Reshaping a minibinder against a bacterial outer membrane protein

The starting design is a helical minibinder of 92 residues that has no reliably modelled position on its target, a bacterial outer membrane protein containing a beta-barrel domain. All structures here are computed, and every verdict on binding is a prediction drawn from them, not a measurement.

Target sequence: MLLLILSSTAYLTGMGGAISPMERPENIFINPASISKRIVHITFYRPFNIEDFYKGDLYSSFILKGVNLGFGLNATRVNRGYTRVISAIGIKYGIFGVSLSQKYESAPASKSFILNYDWNAGIRFSLRGFAFALSRERLGFGFITSGGSLSFETTPDFKKFYAGVEFIVNRVISGSAGWMNGRPAIGLYLHNPRFDIEMGFLTNSDLGETTIVSVGWRL

Starting binder sequence: KGKLAKEYLEYLDEGGDVFEAVALLPAYFFKLMKKVKDDPEKKKEVIKEHRENLEYFLENLPPEERKELFENFPDIKNPDKYIKELVEEFNE

Modelled complex:
């Protein structure tokens, strides 16, 4: 269940980590071919309600001359010594996507910092509600309708499995249930034409409960 | 019995960052210590349990991850000293 500590939104959590078949802004870190078209999206939470432990992210995307451009930023702060910032830029054209990312880490107890670079590439295509997504790290299949969605993901070695289902209750409310490689999660989402409010809920018998809140603005 | 350490190892197996997992250790430790700050016997038990979790974690960490951790965070090689410093930081 600690996947949430890496990079997470309320929707990612509520769908059990299985979102690469969908067009979502957080896919900049999972499969750049699956980024959304025009959005600004922000998340903030305290993992396991631990004092002085904070996580947040910011995503944005837009279209320029038929090319979808994406940006992502994820930050983790433990006030007594740890800071991590992961940033990414990416492009999607047609079914293809590529991204570059940078990870900065600072741990004052070690008196050093670490800077790492990475890349990702992927494909996503859909037909009649079915979606297929493939990146360096994930294989995904989804079925997306006006009444809801169903998504499955696995790692290329087929050792980890993720699944999520979203049910649309009405024009304003939807909910989800997810299975994140052995751990259940749920989500609650409020919609209007301009923005979404997203809530994700996660429990851990040892570490406690986590509530994740995200807000997305469609541009 | 290494229950918390198993959560951190599962985190790493899911693609988690070893430095983030290690940074979670002091944050969770302080949470537990605050709950028992008025009971010296429970404080000793929290410290003992945390040491056991750290040792279990380090023993079961994949070799490549352990090498990277020790190169960049060498103080954790000595759990007794590391935890002693955490207790001192908590009391500040």
């Amino acid at each position: 269940m600690l996947l949430l500590i890496l990079s997470s939104t309320a929707y990612l959590t509520g769908m059990g980590g299985a979102i690469s078949p969908m067009e979502r802004p957080e896919n900049i870190f999972i499969n750049p071919a699956s980024i959304s078209k025009r959005i600004v999206h922000i998340t903030f939470y305290r993992p396991f309600n631990i004092e002085d432990f904070y996580k947040g992210d910011l995503y944005s995307s837009f279209i320029l001359k038929g090319v979808n451009l994406g940006f992502g930023l994820n930050a983790t702060r433990v006030n007594r010594g740890y800071t991590r910032v992961i940033s990414a830029i990416g492009i999607k054209y047609g079914i293809f996507g590529v991204s570059l990312s940078q990870k900065y880490e600072s741990a004052p107890a070690s008196k050093s910092f670490i800077l790492n670079y990475d890349w990702n590439a992927g494909i996503r295509f859909s037909l009649r509600g079915f979606a297929f997504a493939l990146s360096r790290e994930r294989l995904g299949f989804g079925f997306i309708t006006s009444g809801g969605s169903l998504s499955f993901e696995t790692t290329p070695d087929f050792k980890k499995f993720y699944a999520g289902v979203e049910f649309i209750v009405n024009r304003v409310i939807s909910g989800s249930a997810g299975w994140m490689n052995g751990r259940p999660a749920i989500g609650l989402y409020l919609h209007n034409p301009r923005f979404d409010i997203e809530m994700g809920f996660l429990t851990n018998s040892d570490l406690g409960e986590t509530t994740i809140v995200s807000v997305g603005w469609r541009l | 019995k290494g229950k918390l350490a198993k959560e951190y190892l599962e985190y790493l197996d899911e693609g988690g960052d070893v430095f983030e997992a290690v940074a979670l250790l002091p944050a969770y430790f302080f949470k537990l210590m605050k709950k028992v700050k008025d009971d010296p016997e429970k404080k000793k038990e929290v410290i003992k349990e945390h040491r056991e979790n750290l040792e279990y974690f380090l023993e079961n960490l994949p070799p490549e991850e352990r090498k990277e951790l020790f190169e960049n965070f060498p103080d954790i090689k000595n759990p007794d000293k590391y935890i002693k410093e955490l207790v001192e930081e908590f009391n500040e």

Each mutant is made from the running best, initially the starting design, and compared with it.

G16W, in a binder loop, ranks about the same. The tryptophan lies against target L6 and F48, but this hydrophobic contact brings no clear gain, and the change is dropped.

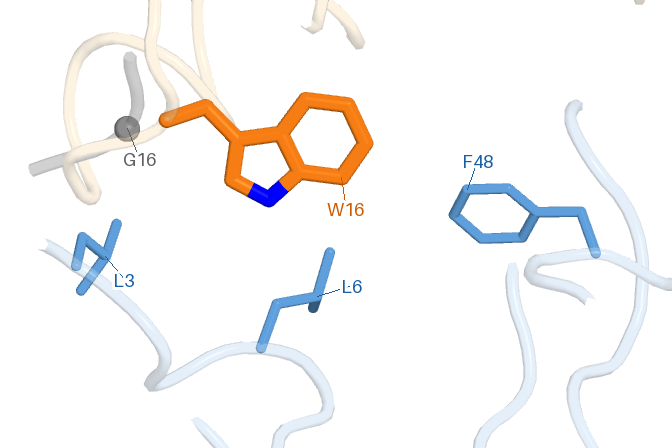
G16W with target L3, L6 and F48, showing the old side chain in gray, the new one in orange and target residues in blue. Dashes in these pictures mark polar contacts in a single prediction; only those that persist from model to model count as bonds in the text.

P26E, in helix 2, leaves the ranking essentially unchanged. The glutamate only grazes target R80, forming no salt bridge, and is not kept.

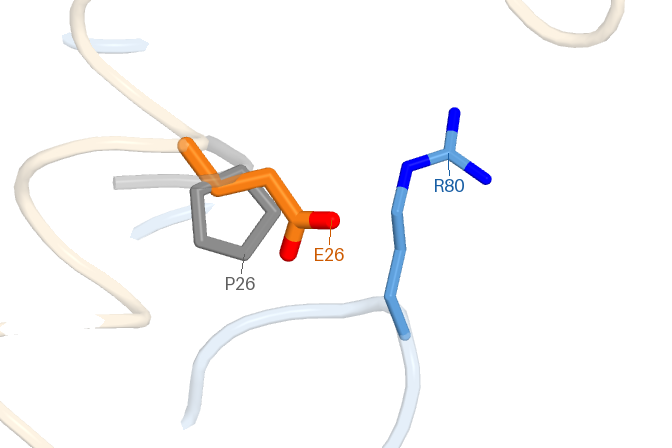
P26E beside target R80.

Y8V, in helix 1, is predicted to be harmless but no help. The small valine makes only glancing contact with target L207, and tyrosine stays.

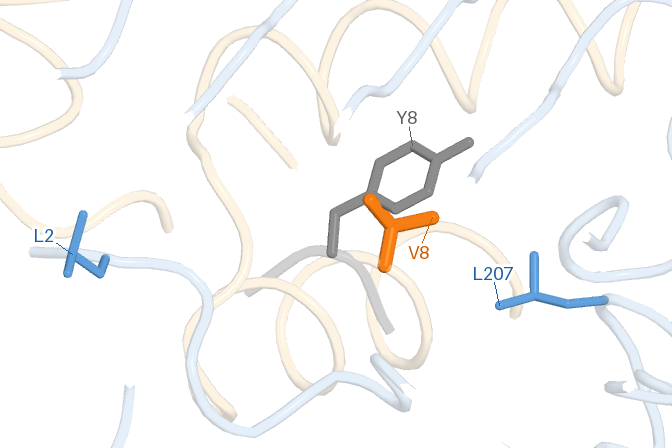
Y8V with target L2 and L207.

A23N puts a polar amide on helix 2 and ranks level with the running best. The binder's placement remains uncertain, and alanine is retained.

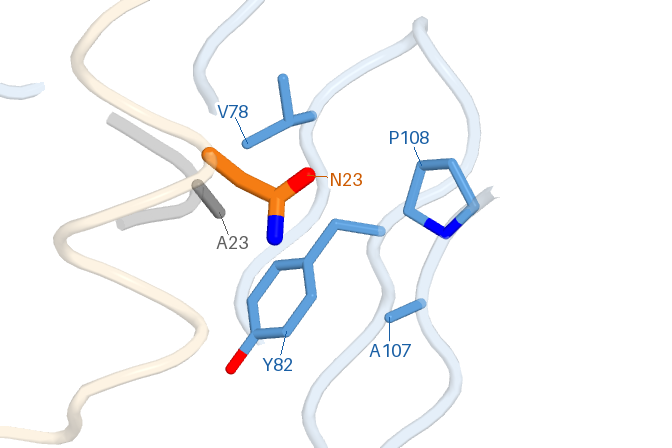
A23N among target V78, Y82, A107 and P108.

Y28K trades an aromatic ring on helix 2 for a positive charge, and the modelled interface neither improves nor deteriorates. There is still no dependable pose to interpret, and the change is set aside.

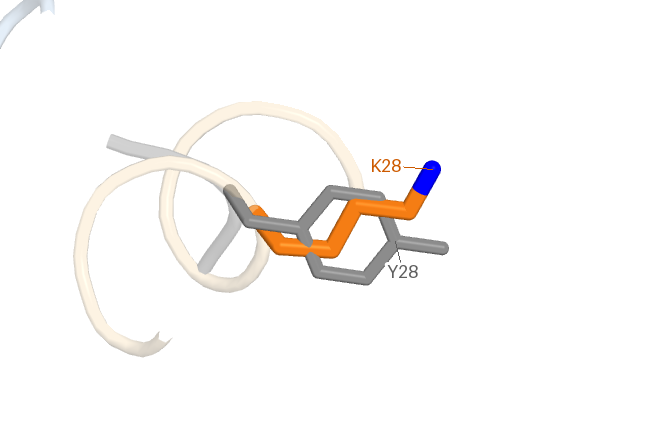
Y28K, with the old binder overlaid on the new pose and no target residue near enough to draw.

F19Y + E20R, in helix 2, is expected to be a weaker binder and is discarded. It adds a hydroxyl and reverses a charge, but the two effects cannot be separated, and no trustworthy contacts explain the loss.

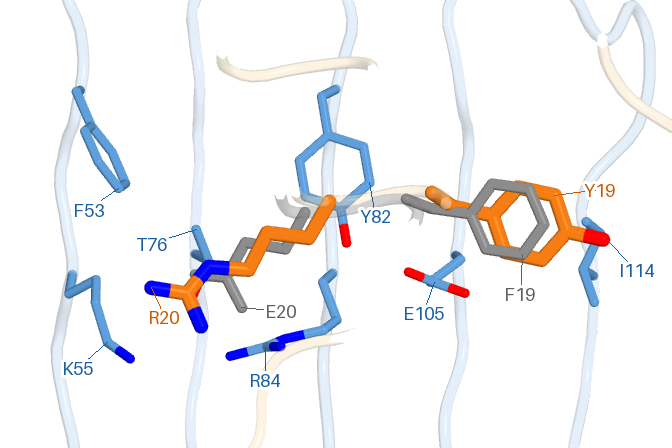
F19Y + E20R with target F53, K55, T76, Y82, R84, E105 and I114.

E20W ranks lower and is also discarded. Like the previous mutant, it replaces the acid at binder position 20 with something larger. Size or charge may matter here, although the pose is too uncertain to say.

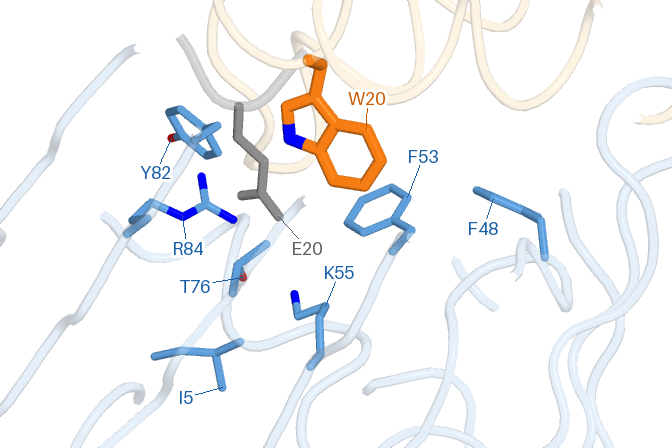
E20W with target residues including F53, K55, Y82 and R84.

E7T, in helix 1, makes little difference to the ranking. Threonine hydrogen bonds to target D206 and rests against target L207, yet these plausible contacts yield no advantage, so the starting design stands.

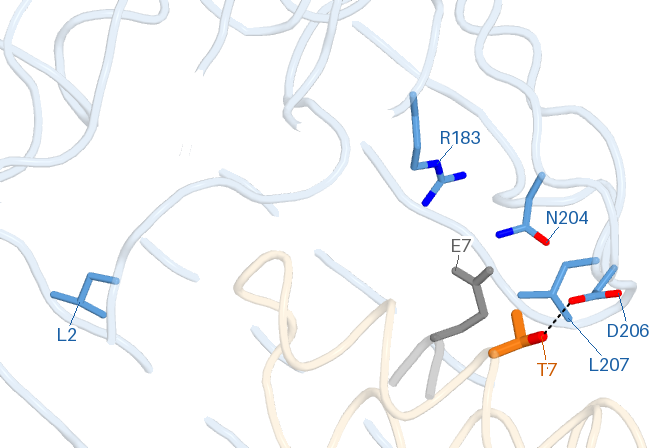
E7T near target R183, N204, D206 and L207.

With G15T, at the end of helix 1, the modelled interface improves, and this mutant becomes the running best. The binder now has a defined pose, but the threonine merely brushes target L4, too little to explain the gain. Replacing a flexible glycine may instead restrict the local backbone in a useful way.

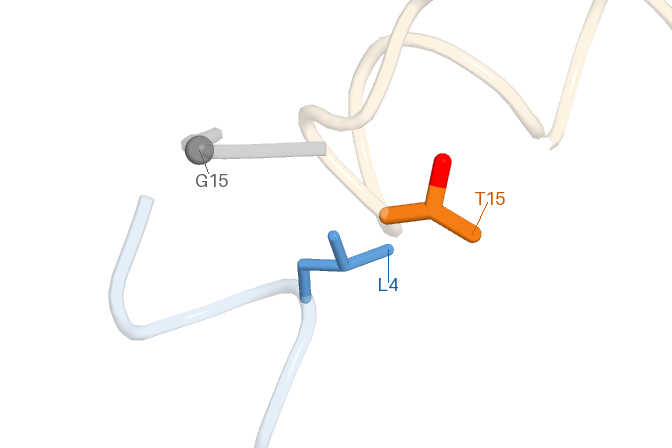
G15T beside target L4, with the old binder overlaid on the new pose.

E7S + D17S is expected to be a stronger binder, and both changes are carried forward. Binder E7 hydrogen bonds to target S205 but sits close to the like charge of target D206. Serine hydrogen bonds to that aspartate instead and keeps the contact with target L207. In the binder loop, D17 forms salt bridges with target R84 and K103 but lies near target E105, whereas S17 hydrogen bonds to target Y82 and E105.

Elsewhere, binder T15 gains a backbone hydrogen bond with target R84, and target L207 gains packing from binder L4 while losing a backbone hydrogen bond with binder K31. Relief of repulsion between acids is a reasonable explanation, though neither serine can be credited alone.

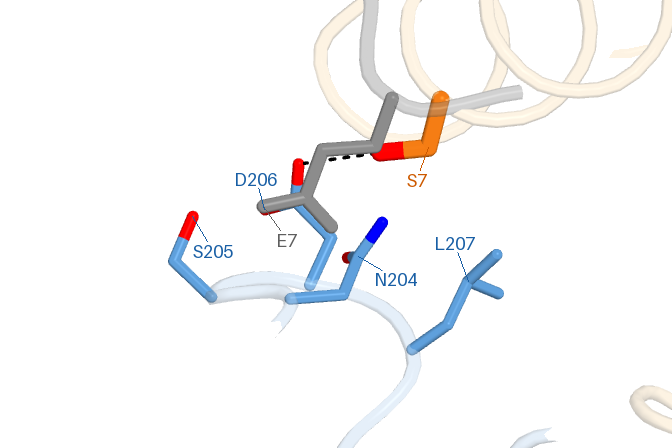
E7S with target N204, S205, D206 and L207.

P26E, made again on this background, ranks higher and is kept. Where proline simply lies against target R80, glutamate forms a salt bridge. Binder E89 also reaches that arginine, binder E10 pairs with target R183, and binder L4 shifts from target L207 to D206. Since the same change is neutral in the starting design, it probably pays only once the binder is positioned to bring the charges together.

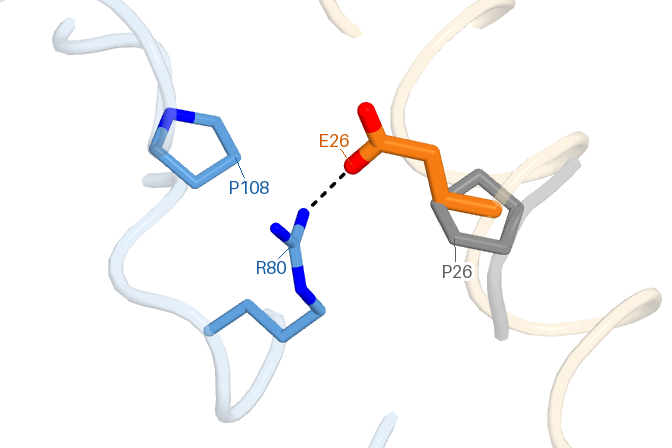
P26E with target R80 and P108.

L12K + E20Q + I76V + E89Y is predicted to be helpful and becomes the running best. Binder positions 12, in helix 1, and 76, in a loop, have no lasting target contact before or after. Binder Q20 exchanges the glutamate's salt bridges to target K55 and R84 for hydrogen bonds to target K55 and Y82, still lying against target T76 and Y82. In helix 5, binder Y89 gives up a salt bridge to target R80 but stays packed against it, as aromatic rings often do with arginine.

Binder L4, E26 and F30 gain contact with target L207, P108 and N79, respectively, while binder D13 loses its bonds to target K160 and binder S17 its bond to target Y82. No single change can claim the gain, but position 20 evidently works without a negative charge in this setting.

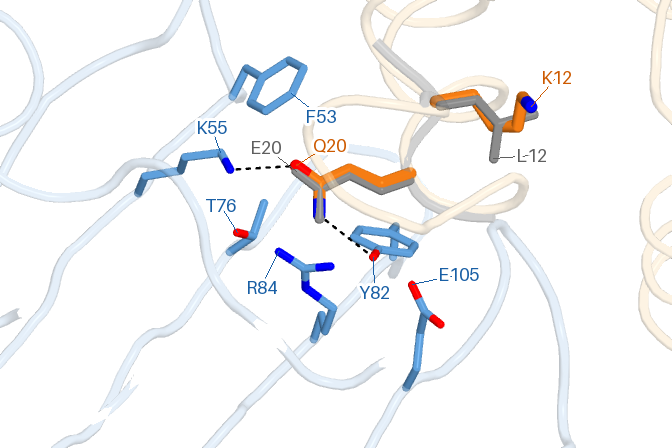
E20Q and L12K with target F53, K55, T76, Y82, R84 and E105.

F73D, in a binder loop, ranks about level and is not adopted. Phenylalanine covers target A107 and P108, whereas aspartate scarcely reaches the proline, which also loses contact with binder E26. Binder S17 regains its bond to target Y82, so the lost packing may be either minor or compensated.

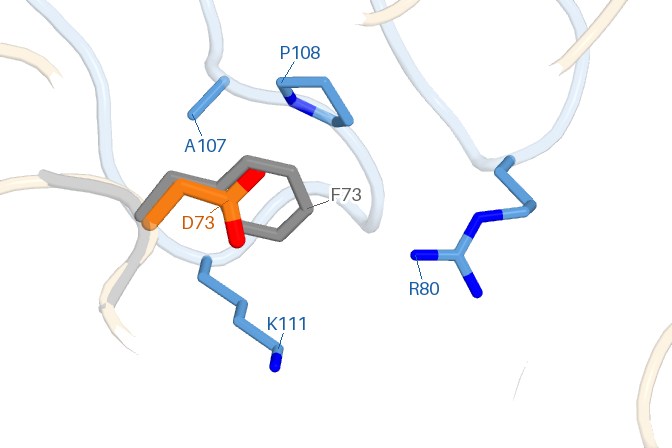
F73D with target R80, A107, P108 and K111.

Y11W, in helix 1, leaves predicted binding much as it is. Tyrosine contacts target F48, and the larger tryptophan extends to target L6, P47, F53 and K55 as well. However, binder E14 loses its salt bridge to target R183, which may cancel the benefit. Tyrosine stays.

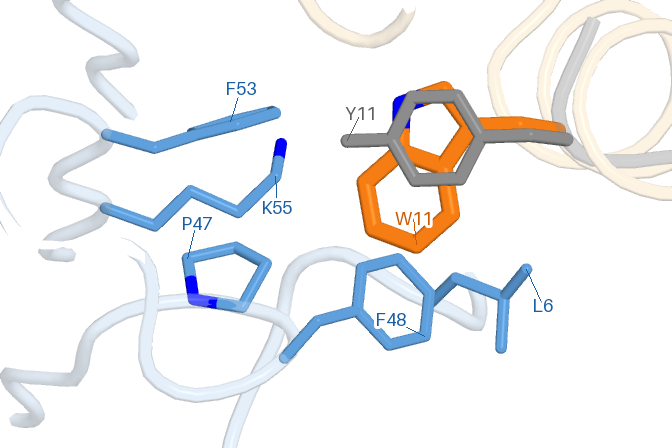
Y11W among target L6, P47, F48, F53 and K55.

With D13Q + T15Q + E26Q + K31I, spread over helices 1 and 2, the modelled interface deteriorates, and none of the changes is kept. Several contacts look attractive: binder Q13 settles against target K160, binder Q15 adds hydrogen bonds to target K55 and R84, and binder I31 meets target I50. But binder Q26 loses both the salt bridge to target R80 and the packing there and at target P108. Binder F30, F73 and L86 also come away from target N79, A107 and R80, respectively. Loosening of this patch is a plausible cause, although E26Q is not tested alone.

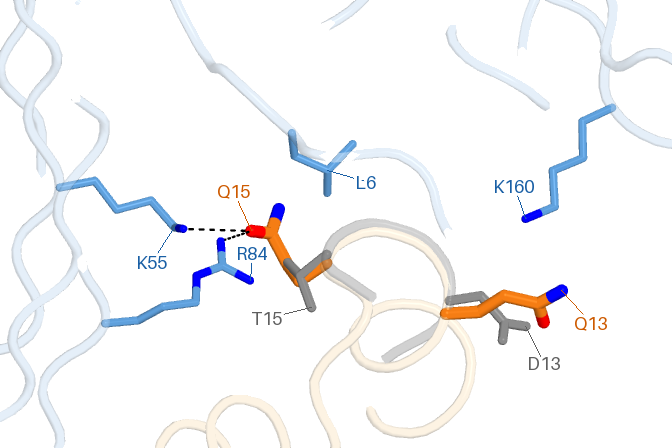
T15Q and D13Q with target L6, K55, R84 and K160.

E14D + S17N + A23V + L24Y ranks far lower and is rejected. Binder D14 and N17 preserve the links to target R183 and E105, respectively. On helix 2, V23 adds contact with target P108, while Y24 keeps the leucine's contact with target F53 but loses target F48. Nearby, binder Q20 leaves target K55 and T76 for R84, and binder F19 parts from target I114. The bulkier side chains at 23 and 24 may disturb the seating of the helix, but the cause is not isolated.

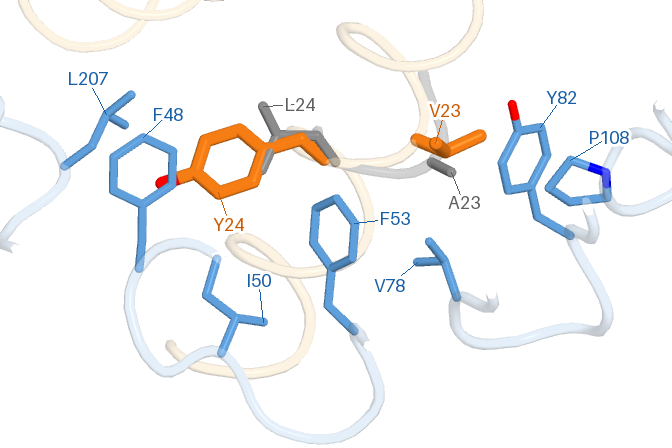
L24Y and A23V with target residues including F48, F53, V78, Y82 and P108.

F30N, in helix 2, is predicted to be harmless, though not an improvement to keep. The ring lies against target N79 and R80, while asparagine only skims the former. Contacts gained between binder F90 and target R80, and between binder S17 and target Y82, may make up the difference.

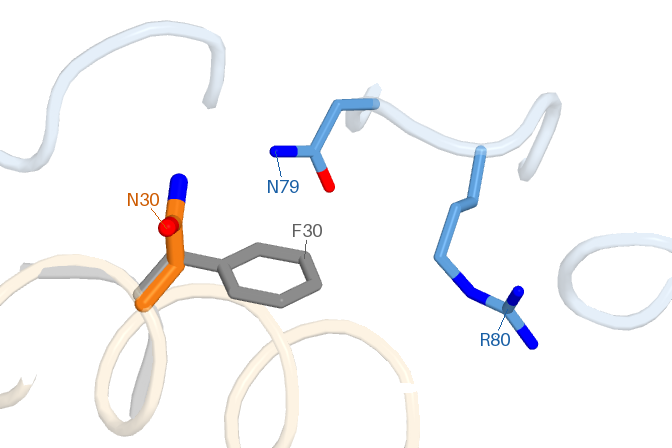
F30N beside target N79 and R80.

E14D alone, in helix 1, ranks with the running best and is not retained. The shorter acid still forms the salt bridge to target R183. This suggests that the earlier large loss comes from S17N, A23V or L24Y, or from the changes acting together.

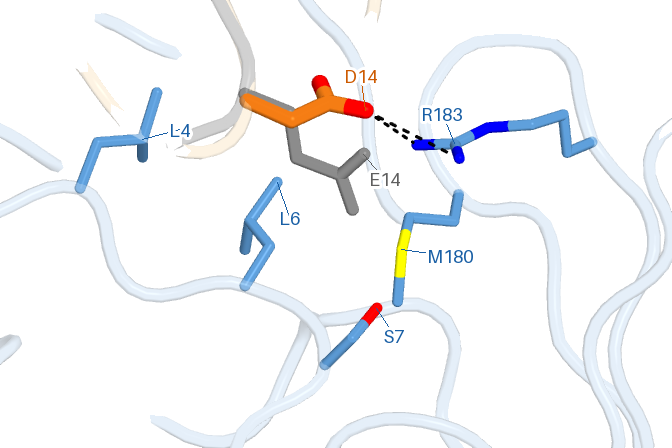
E14D with target L4, L6, S7, M180 and R183.

The best design overall carries E7S + L12K + G15T + D17S + E20Q + P26E + I76V + E89Y. It ranks far higher than the starting design, and its interface is predicted with confidence.

Final binder sequence: KGKLAKSYLEYKDETGSVFQAVALLEAYFFKLMKKVKDDPEKKKEVIKEHRENLEYFLENLPPEERKELFENFPDVKNPDKYIKELVEYFNE

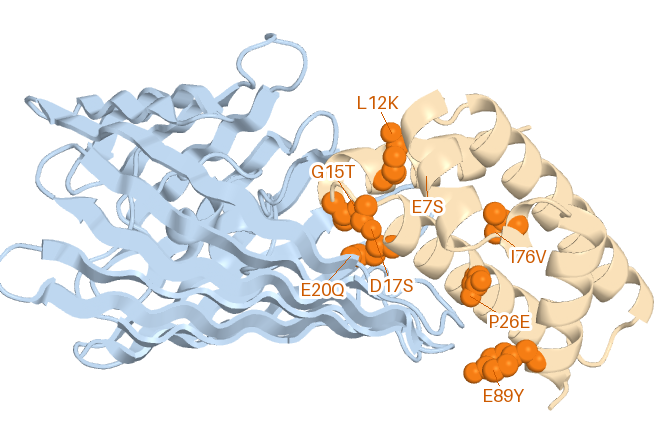
The whole final complex, with the target in pale blue, the binder in pale orange and side chains that differ from the start as orange spheres.

The predictions favor a binder whose helix 2 carries most of the interface. Binder F19, A23 and L24 supply nonpolar surface against target Y82, I114, V78, F48 and F53, while binder Y28 meets target I50 and L207. Glutamine at binder position 20 suits target K55 and Y82. An acid at position 26 pairs with target R80, flanked by binder L86 and Y89, and binder E14 and K34 complement target R183 and E51. Threonine is preferred to glycine at binder position 15, and the favored design places small, neutral hydrogen bonders at 7 and 17, facing target D206 and E105.

The predictions argue against acids beside those target acids and against tryptophan at binder position 20. Less certainly, because the evidence comes from combined changes, they disfavor arginine at 20, extra bulk at 23 and 24, and loss of the charge at 26. The rings at binder positions 30 and 73 each appear replaceable, and tryptophan at 11 or 16 offers hydrophobic contact without any predicted gain in binding.